Scientist: Our starting design is an antibody Fv against a Superfamily II DNA helicase from Mycobacteriales.

Target: MADGPVYVVDRVVTRPGRAKDFIDCYLSEYAPGARERGMSLRAILVSPPIWFTDQTNTVTITWTLPDARAWWEMTWKGRPDASVGQWWDGVAALICTRSRSVAAAPEDVDGLCDV

Starting design: VH: QITLKESGPTLVKPTQTLTLTCTFSGFSLRNIMILVSWIRQPPGKALEWLASINSFDMKLNNPSLKSRLTVTKDTSKNQVVLTMTNMDPVDTATYYCARTFVITEDIFKMDIWGQGTLVTVSS VL: DIQMTQSPSSLSTSVGDRVTITCRASQDIYGYLAWYQQKPGKAPKLLIYAADKLQSGVASRFSGSGSGTDFTFTISSLQPEDVATYFCQQDYSNAPTFGQGTKLEIK

Computed backbone of the complex, before any changes:
């Protein structure tokens, strides 16, 4: 089954003044494991594009996987890995909220979610 | 309307192999965000997950039963088949198939279940 | 594997009452927990996923909360049609496991 890339998007609202700290931990501590599971880092964006000292920033991180099979392989490696949840617990003091979503380009959706 | 229905024998003798078929409609295993899973419930006891299969024939089996279980699919027929070898009276249970919808790699929902089929293992 | 323990095992209460059921995991499962309703002779129905998210089409009187090892399921105002067994399920590992259930009755 041929299909396009799958995206994994983290949206993290960091605690006031903590965006740099979060990004440093994310890249040094989380990202190596994510790469081992097959994810490629596409972008990290900070919103607004100002390093606040006393207000929150939103950090958006986008990963790619080359196709749906790679996404499933990443998923089944990650779910039994307790260190993933432990890492998010360890940085909880730096964040207000976070969410993760799975996405695809509009033209790829039909090939991924055929009914 | 999304539905799943389990079919197969309702009575099996000890040591025999059980084969159950889950036939579903309203969705397809061509959808990469979907698994089909098998779960059983012995009378008066907790549910026990048995096996799951996705659109890429990637499979997970309950480790306590792994050598006894085979799960396969026929996407064109909207069917998933469970085979369980060496049946024993303790395997008497209602067997369900369920659709699992995956929102993210961390969030799996068994959101639609079949009605279940009772399989009795007795001589 | 991850064991799920529910409390209480059974509960009898009145229409309109608030119902609380708890579930404890044998290890940290973060927020990866679901709640189901099962009526006699019927298949389970998903009510809550990801600890606190209400499944589509489920009445708003049902809710869930908790993280880590301790989780709570609540019916804010019990209705006659809520007579059933309720159970939790961890969704943290590739091998999901279920609680033993809480039988809810109206007295």
């Amino acid at each position: 089954m041929a299909d396009g890339p799958v995206y994994v998007v983290d949206r993290v609202v960091t605690r006031p003044g903590r965006a740099k700290d979060f990004i440093d931990c994310y890249l040094s501590e989380y990202a190596p494991g994510a790469r081992e599971r097959g994810m490629s880092l596409r972008a990290i964006l900070v919103s607004p594009p100002i390093w606040f000292t006393d207000q929150t920033n939103t950090v958006t991180i986008t990963w790619t996987l080359p196709d749906a099979r790679a996404w499933w392989e990443m998923t089944w490696k990650g779910r039994p890995d307790a260190s993933v949840g432990q890492w998010w617990d360890g940085v909880a003091a730096l964040i207000c909220t976070r969410s993760r979503s799975v996405a695809a380009a509009p033209e790829d959706v039909d090939g991924l979610c055929d009914v | 309307q999304i539905t799943l229905k389990e079919s197969g024998p309702t009575l099996v003798k000890p040591t025999q192999t059980l084969t159950l078929t889950c036939t579903f409609s309203g969705f397809s295993l061509r959808n990469i965000m979907i698994l089909v899973s098998w779960i059983r419930q012995p009378p008066g006891k907790a549910l026990e997950w048995l096996a799951s299969i996705n659109s890429f024939d990637m499979k997970l089996n309950n480790p306590s039963l792994k050598s006894r279980l085979t799960v396969t699919k026929d996407t064109s027929k909207n069917q998933v088949v469970l085979t369980m070898t060496n049946m024993d009276p303790v395997d008497t249970a209602t067997y369900y198939c369920a659709r699992t919808f995956v929102i993210t790699e961390d969030i799996f929902k068994m959101d639609i279940w079949g009605q279940g089929t009772l399989v009795t293992v007795s001589s | 594997d991850i064991q799920m323990t529910q409390s209480p095992s059974s509960l009898s209460t009145s229409v309109g009452d608030r119902v609380t059921i708890t579930c404890r995991a044998s290890q940290d499962i973060y927020g990866y927990l679901a709640w189901y309703q099962q009526k006699p002779g019927k298949a389970p129905k998903l009510l809550i996923y990801a600890a606190d998210k209400l499944q589509s089409g489920v009445a708003s009187r049902f809710s869930g909360s908790g993280s880590g090892t301790d989780f709570t399921f609540t019916i804010s105002s019990l209705q006659p049609e809520d007579v059933a067994t309720y159970f939790c399920q961890q969704d943290y590992s590739n091998a999901p496991t279920f609680g033993q259930g809480t039988k809810l009755e109206i007295k």

How does it sit?

Colleague: All structures and binding effects here are computed, not observed. H: and L: mark the binder's heavy and light chains, target residues have no prefix, and numbering is sequential along each chain. The heavy loops gather around the helical residues W71, W72 and W76, with CDR-H1 reaching L112 to D114. The light chain meets R79, G85 and D89.

Scientist: H:N54 rests on W72, and H:F108 on W72, T75 and R79. Is H:N54L/H:F108W expected to keep, gain or lose binding?

Colleague: Likely to lose it. No reliable pose emerges, so contacts cannot explain why.

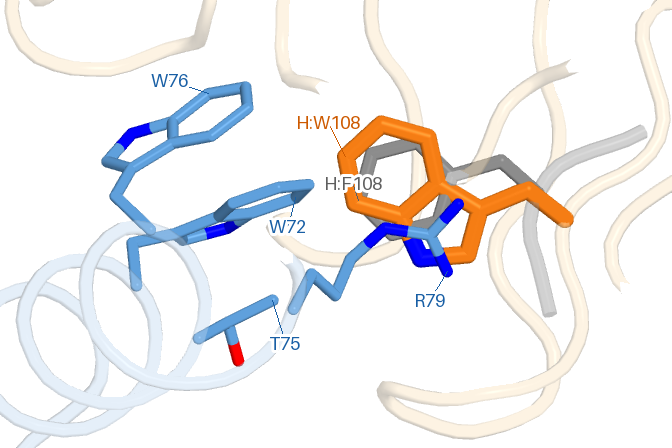
H:F108W near W72, T75, W76 and R79, with the old side chain gray, the new orange and the target blue. Throughout, dashed lines are the polar contacts of just the one model drawn; the text follows the consensus of the predictions, so the two can differ.

Scientist: In CDR-H1, H:I32 touches A68 and L112, and H:L35 touches W72. After H:I32M/H:L35I, does the binder bind more or less avidly?

Colleague: Far more avidly, by prediction, so this becomes the template, the running best on which trials build. H:M32 keeps the backbone hydrogen bonds to W72 and L112 and also reaches V6 and W71, while H:I35 stays against W72. Long, flexible methionine probably fills this hydrophobic pocket better, though either edit may contribute.

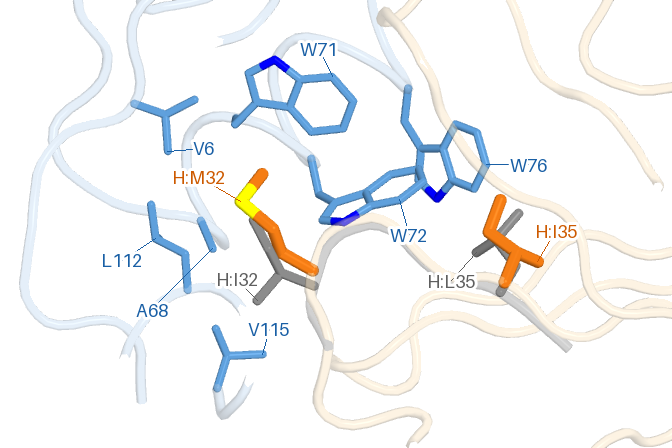
H:I32M/H:L35I with V6, A68, W71, W72 and L112.

Scientist: H:F56 in CDR-H2 covers M1, A68, R69, W72 and V115; H:F108 in CDR-H3 covers W72, T75, W76 and R79. Characterise the effect of H:F56G/H:F108L.

Colleague: Very unfavourable: predicted binding suffers greatly. Glycine offers only a backbone hydrogen bond to R69, and leucine meets only R79. Stripping both rings from around W72 probably leaves too much hydrophobic surface uncovered.

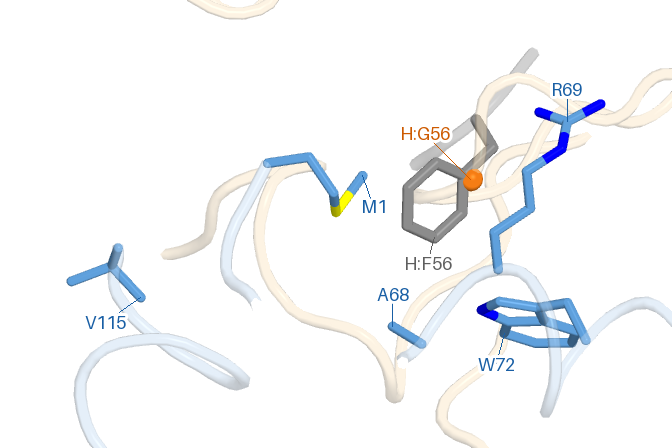
H:F56G with M1, A68, R69, W72 and V115.

Scientist: H:R30 forms a salt bridge with D114 and a backbone hydrogen bond with V115, and H:M32 reaches V6. Predict the outcome of H:R30I/H:M32L.

Colleague: Complex formation is predicted to be strongly disfavoured. H:I30 trades both interactions for contact with M1, and H:L32 misses V6. Lost polar pairing and shallower packing could both matter.

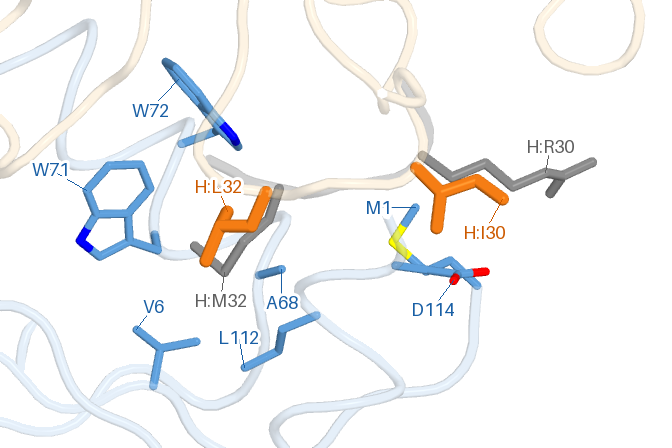
H:R30I/H:M32L with M1, V6, W71, L112 and D114.

Scientist: H:D106 only grazes R79, while L:N94 in CDR-L3 hydrogen-bonds to it. Should H:D106N/L:N94D keep, gain or lose binding?

Colleague: It is expected to keep it, and the template stays. H:N106 remains peripheral and L:D94 lies against P80 instead, suggesting that hydrogen bond is dispensable.

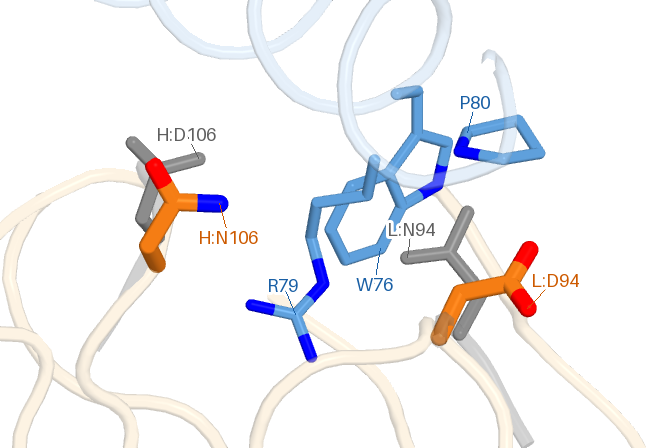
H:D106N/L:N94D with W76, R79 and P80.

Scientist: L:Y30 in CDR-L1 lies against G85 and D89. Is binding more or less avid after L:Y30R/L:N94D?

Colleague: Apparently neither; modelled binding looks unchanged. L:R30 forms a salt bridge with D89, while L:D94 only brushes R79 and P80. The new charge pair may merely repay the cost of shedding water.

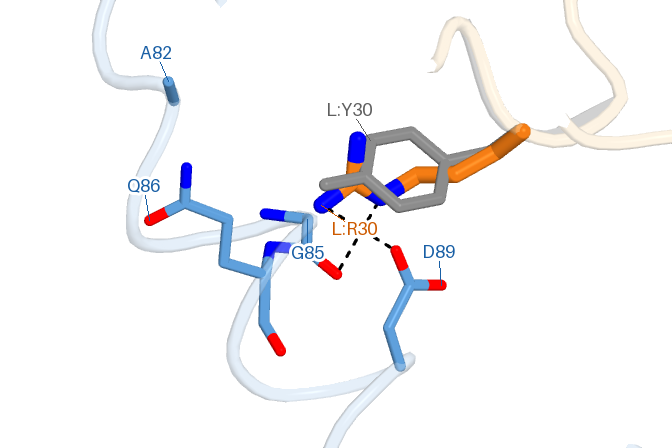
L:Y30R with A82, G85, Q86 and D89.

Scientist: In CDR-H3, H:T104 touches the target's V102, and H:K109 has no lasting contact. Characterise H:T104S/H:K109G.

Colleague: Unfavourable: computed binding suffers. Lacking threonine's methyl group, serine only skims V102, and H:M32 loses V6. Glycine may also loosen the loop.

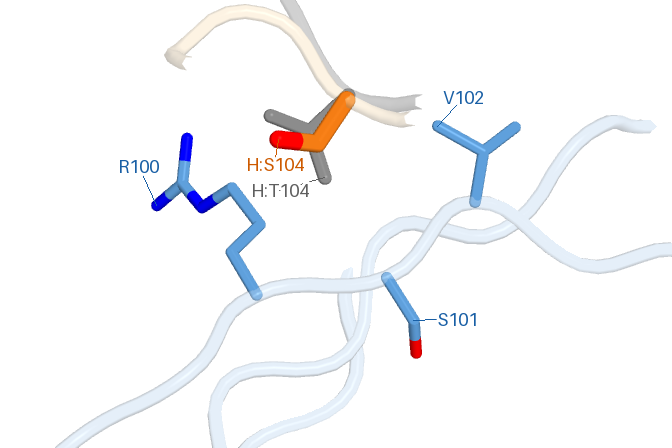
H:T104S with the target's R100, S101 and V102.

Scientist: H:R30 has its salt bridge with D114, and L:D91 has one with R79. Predict the outcome of H:R30S/L:D91W.

Colleague: Complex formation is predicted to be about unaffected. Both bridges go, but H:S30 hydrogen-bonds to D114 and the C113 backbone, and the backbone bonds to V115 and R79 survive. A small polar residue seems able to stand in for arginine.

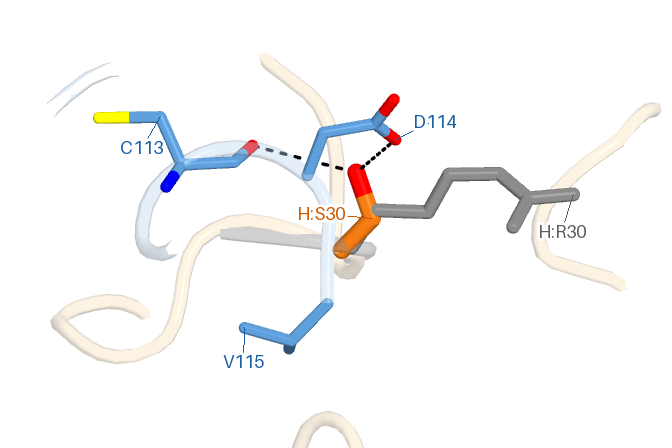
H:R30S with C113, D114 and V115.

Scientist: H:E105 touches W71, M74 and T75 and pairs with R100; H:D106 hardly reaches R79. Would H:E105D/H:D106E keep, gain or lose binding?

Colleague: It is expected to gain, and becomes the template. H:D105 preserves those contacts, while H:E106 forms a salt bridge with R98. Glutamate's extra length plausibly lets the loop engage both arginines on this strand, although the edits are not tested separately.

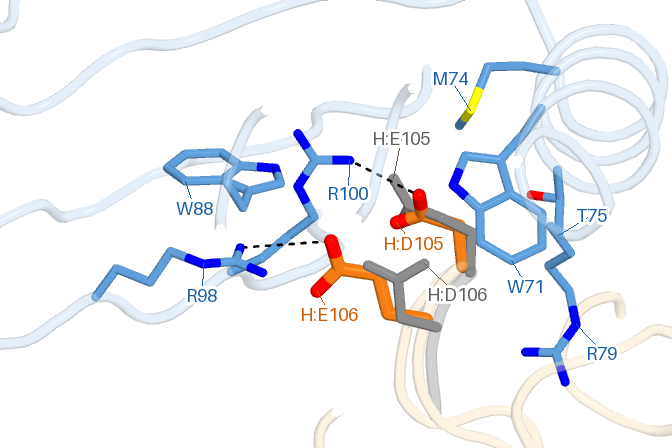
H:E105D/H:D106E with W71, M74, T75, R98 and R100.

Scientist: H:N54 touches W72, and H:V102 sits against W71 and W72. Is binding more or less avid after H:N54I/H:V102Y?

Colleague: Far less avid, the prediction says. H:I54 adds W76, but H:Y102 exchanges W72 for the target's V102, and H:D105 loses W71 and M74. The bulky ring may displace CDR-H3, though the earlier trial with a hydrophobic replacement for H:N54 also fares poorly.

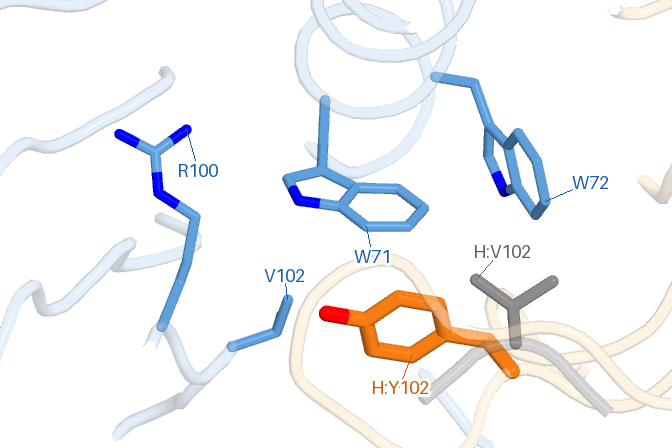
H:V102Y with the target's W71, W72, R100 and V102.

Scientist: H:M32 contacts V6, A68, W71 and L112, while H:K109 still has no steady partner. Characterise H:M32I/H:K109F.

Colleague: Unfavourable: predicted binding suffers. Isoleucine misses V6, again suggesting methionine's reach matters. H:F109 finds no partner either, but could affect the loop indirectly.

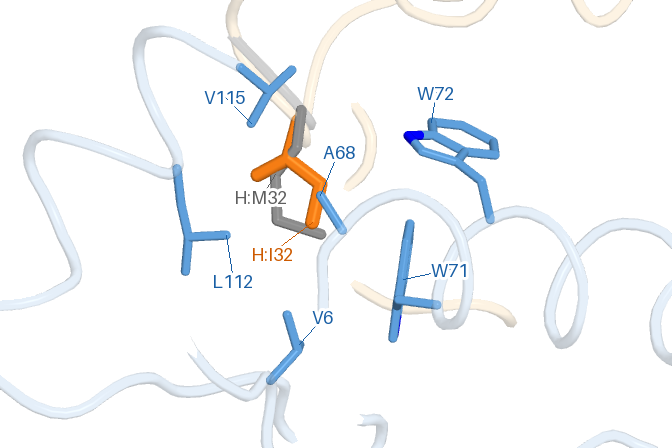
H:M32I with V6, A68, W71 and L112.

Scientist: H:M33 now just brushes the target's V102, and L:Y92 grazes R79 and A82. Predict the outcome of H:M33L/L:Y92F.

Colleague: It is predicted to leave complex formation much the same, so neither edit is kept. Both new side chains remain marginal to the interface, which may be why.

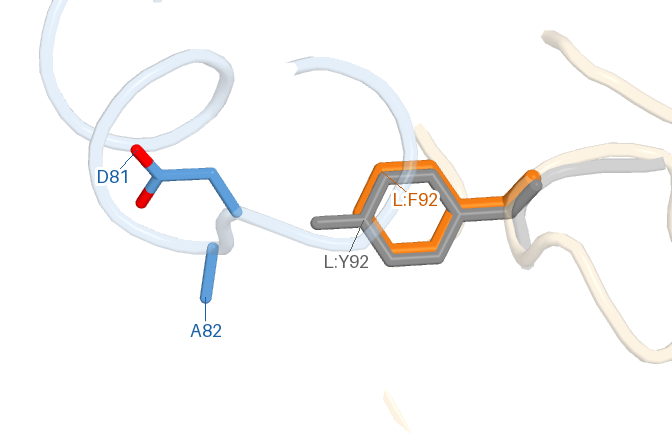
L:Y92F with D81 and A82.

Scientist: In CDR-L3, then, L:Y92 still grazes R79 and A82, and L:P96 makes no stable contact. Should L:Y92F/L:P96W keep, gain or lose binding?

Colleague: A gain is expected, and this becomes the template. L:F92 settles against R79, P80 and A82, while L:W96 lightly touches W76. Since L:Y92F brings no gain alongside H:M33L, tryptophan may help by repositioning the loop.

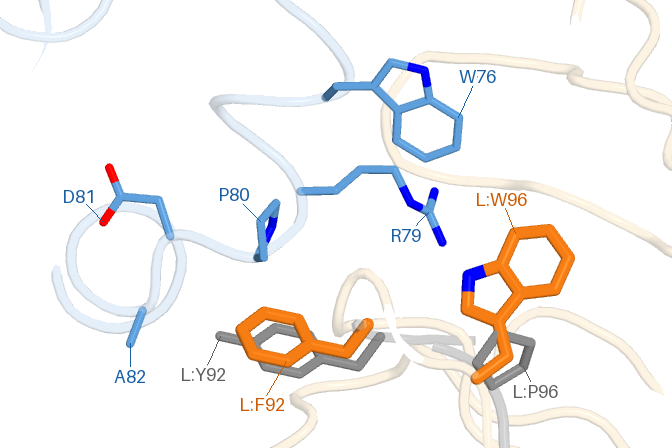
L:Y92F/L:P96W with W76, R79, P80 and A82.

Scientist: H:D105 pairs with R100, and L:F92 covers R79, P80 and A82. Is binding more or less avid after H:D105Y/L:F92I?

Colleague: Far less avid, as modelled. H:Y105 hydrogen-bonds to the G78 and R79 backbones but cannot form the salt bridge, and L:I92 scarcely reaches R79 and P80. The lost charge and ring packing probably outweigh the new bonds.

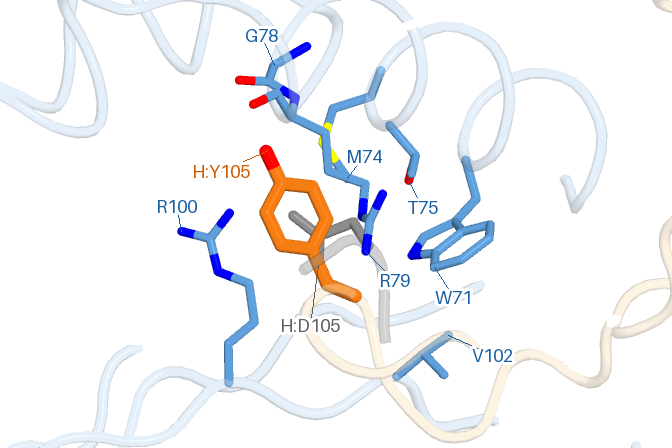
H:D105Y with M74, T75, G78, R79 and R100.

Scientist: H:I34 skims W72, while L:Y30 touches G85 and D89 and hydrogen-bonds to the A82 backbone. Characterise H:I34L/L:Y30F.

Colleague: Neutral: predicted binding is essentially unaltered, and the template stays. H:L34 still skims W72. L:F30 loses the hydrogen bond but lies against A82, G85, Q86 and D89, perhaps an even trade.

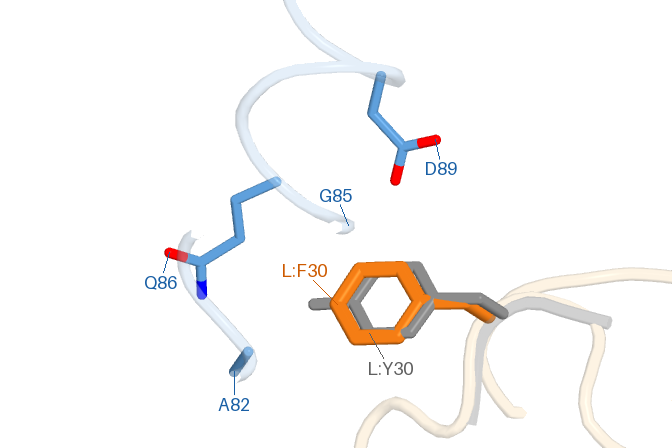
L:Y30F with A82, G85, Q86 and D89.

Scientist: Which design is best overall?

Colleague: The one carrying H:I32M/H:L35I/H:E105D/H:D106E/L:Y92F/L:P96W. It is predicted to bind far better than the start, with a confidently modelled interface.

Final design: VH: QITLKESGPTLVKPTQTLTLTCTFSGFSLRNMMIIVSWIRQPPGKALEWLASINSFDMKLNNPSLKSRLTVTKDTSKNQVVLTMTNMDPVDTATYYCARTFVITDEIFKMDIWGQGTLVTVSS VL: DIQMTQSPSSLSTSVGDRVTITCRASQDIYGYLAWYQQKPGKAPKLLIYAADKLQSGVASRFSGSGSGTDFTFTISSLQPEDVATYFCQQDFSNAWTFGQGTKLEIK

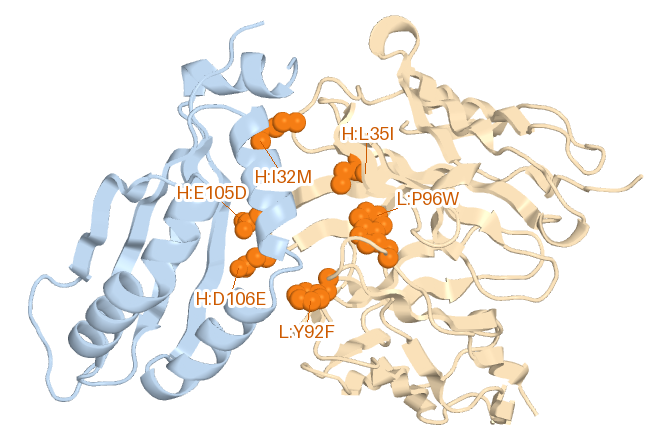
The whole final complex, target pale blue and binder pale orange, with side chains that differ from the start as orange spheres.

Scientist: What does this target want from a binder?

Colleague: The predictions favour hydrophobic cover around W71, W72 and W76: methionine at H:32 reaching V6, phenylalanines at H:56 and H:108, and compact side chains at H:35 and H:102. They also favour aspartate at H:105 and glutamate at H:106, facing R100 and R98, and phenylalanine at L:92 together with tryptophan at L:96. H:30 appears to suit a polar partner for D114, while L:30 and L:94 tolerate change.

Because the edits come in pairs, individual blame is uncertain. Still, the predictions argue against removing the interface rings, branched residues at H:32, hydrophobic ones at H:54, tyrosine at H:102 or H:105, and disturbing H:T104 and H:K109.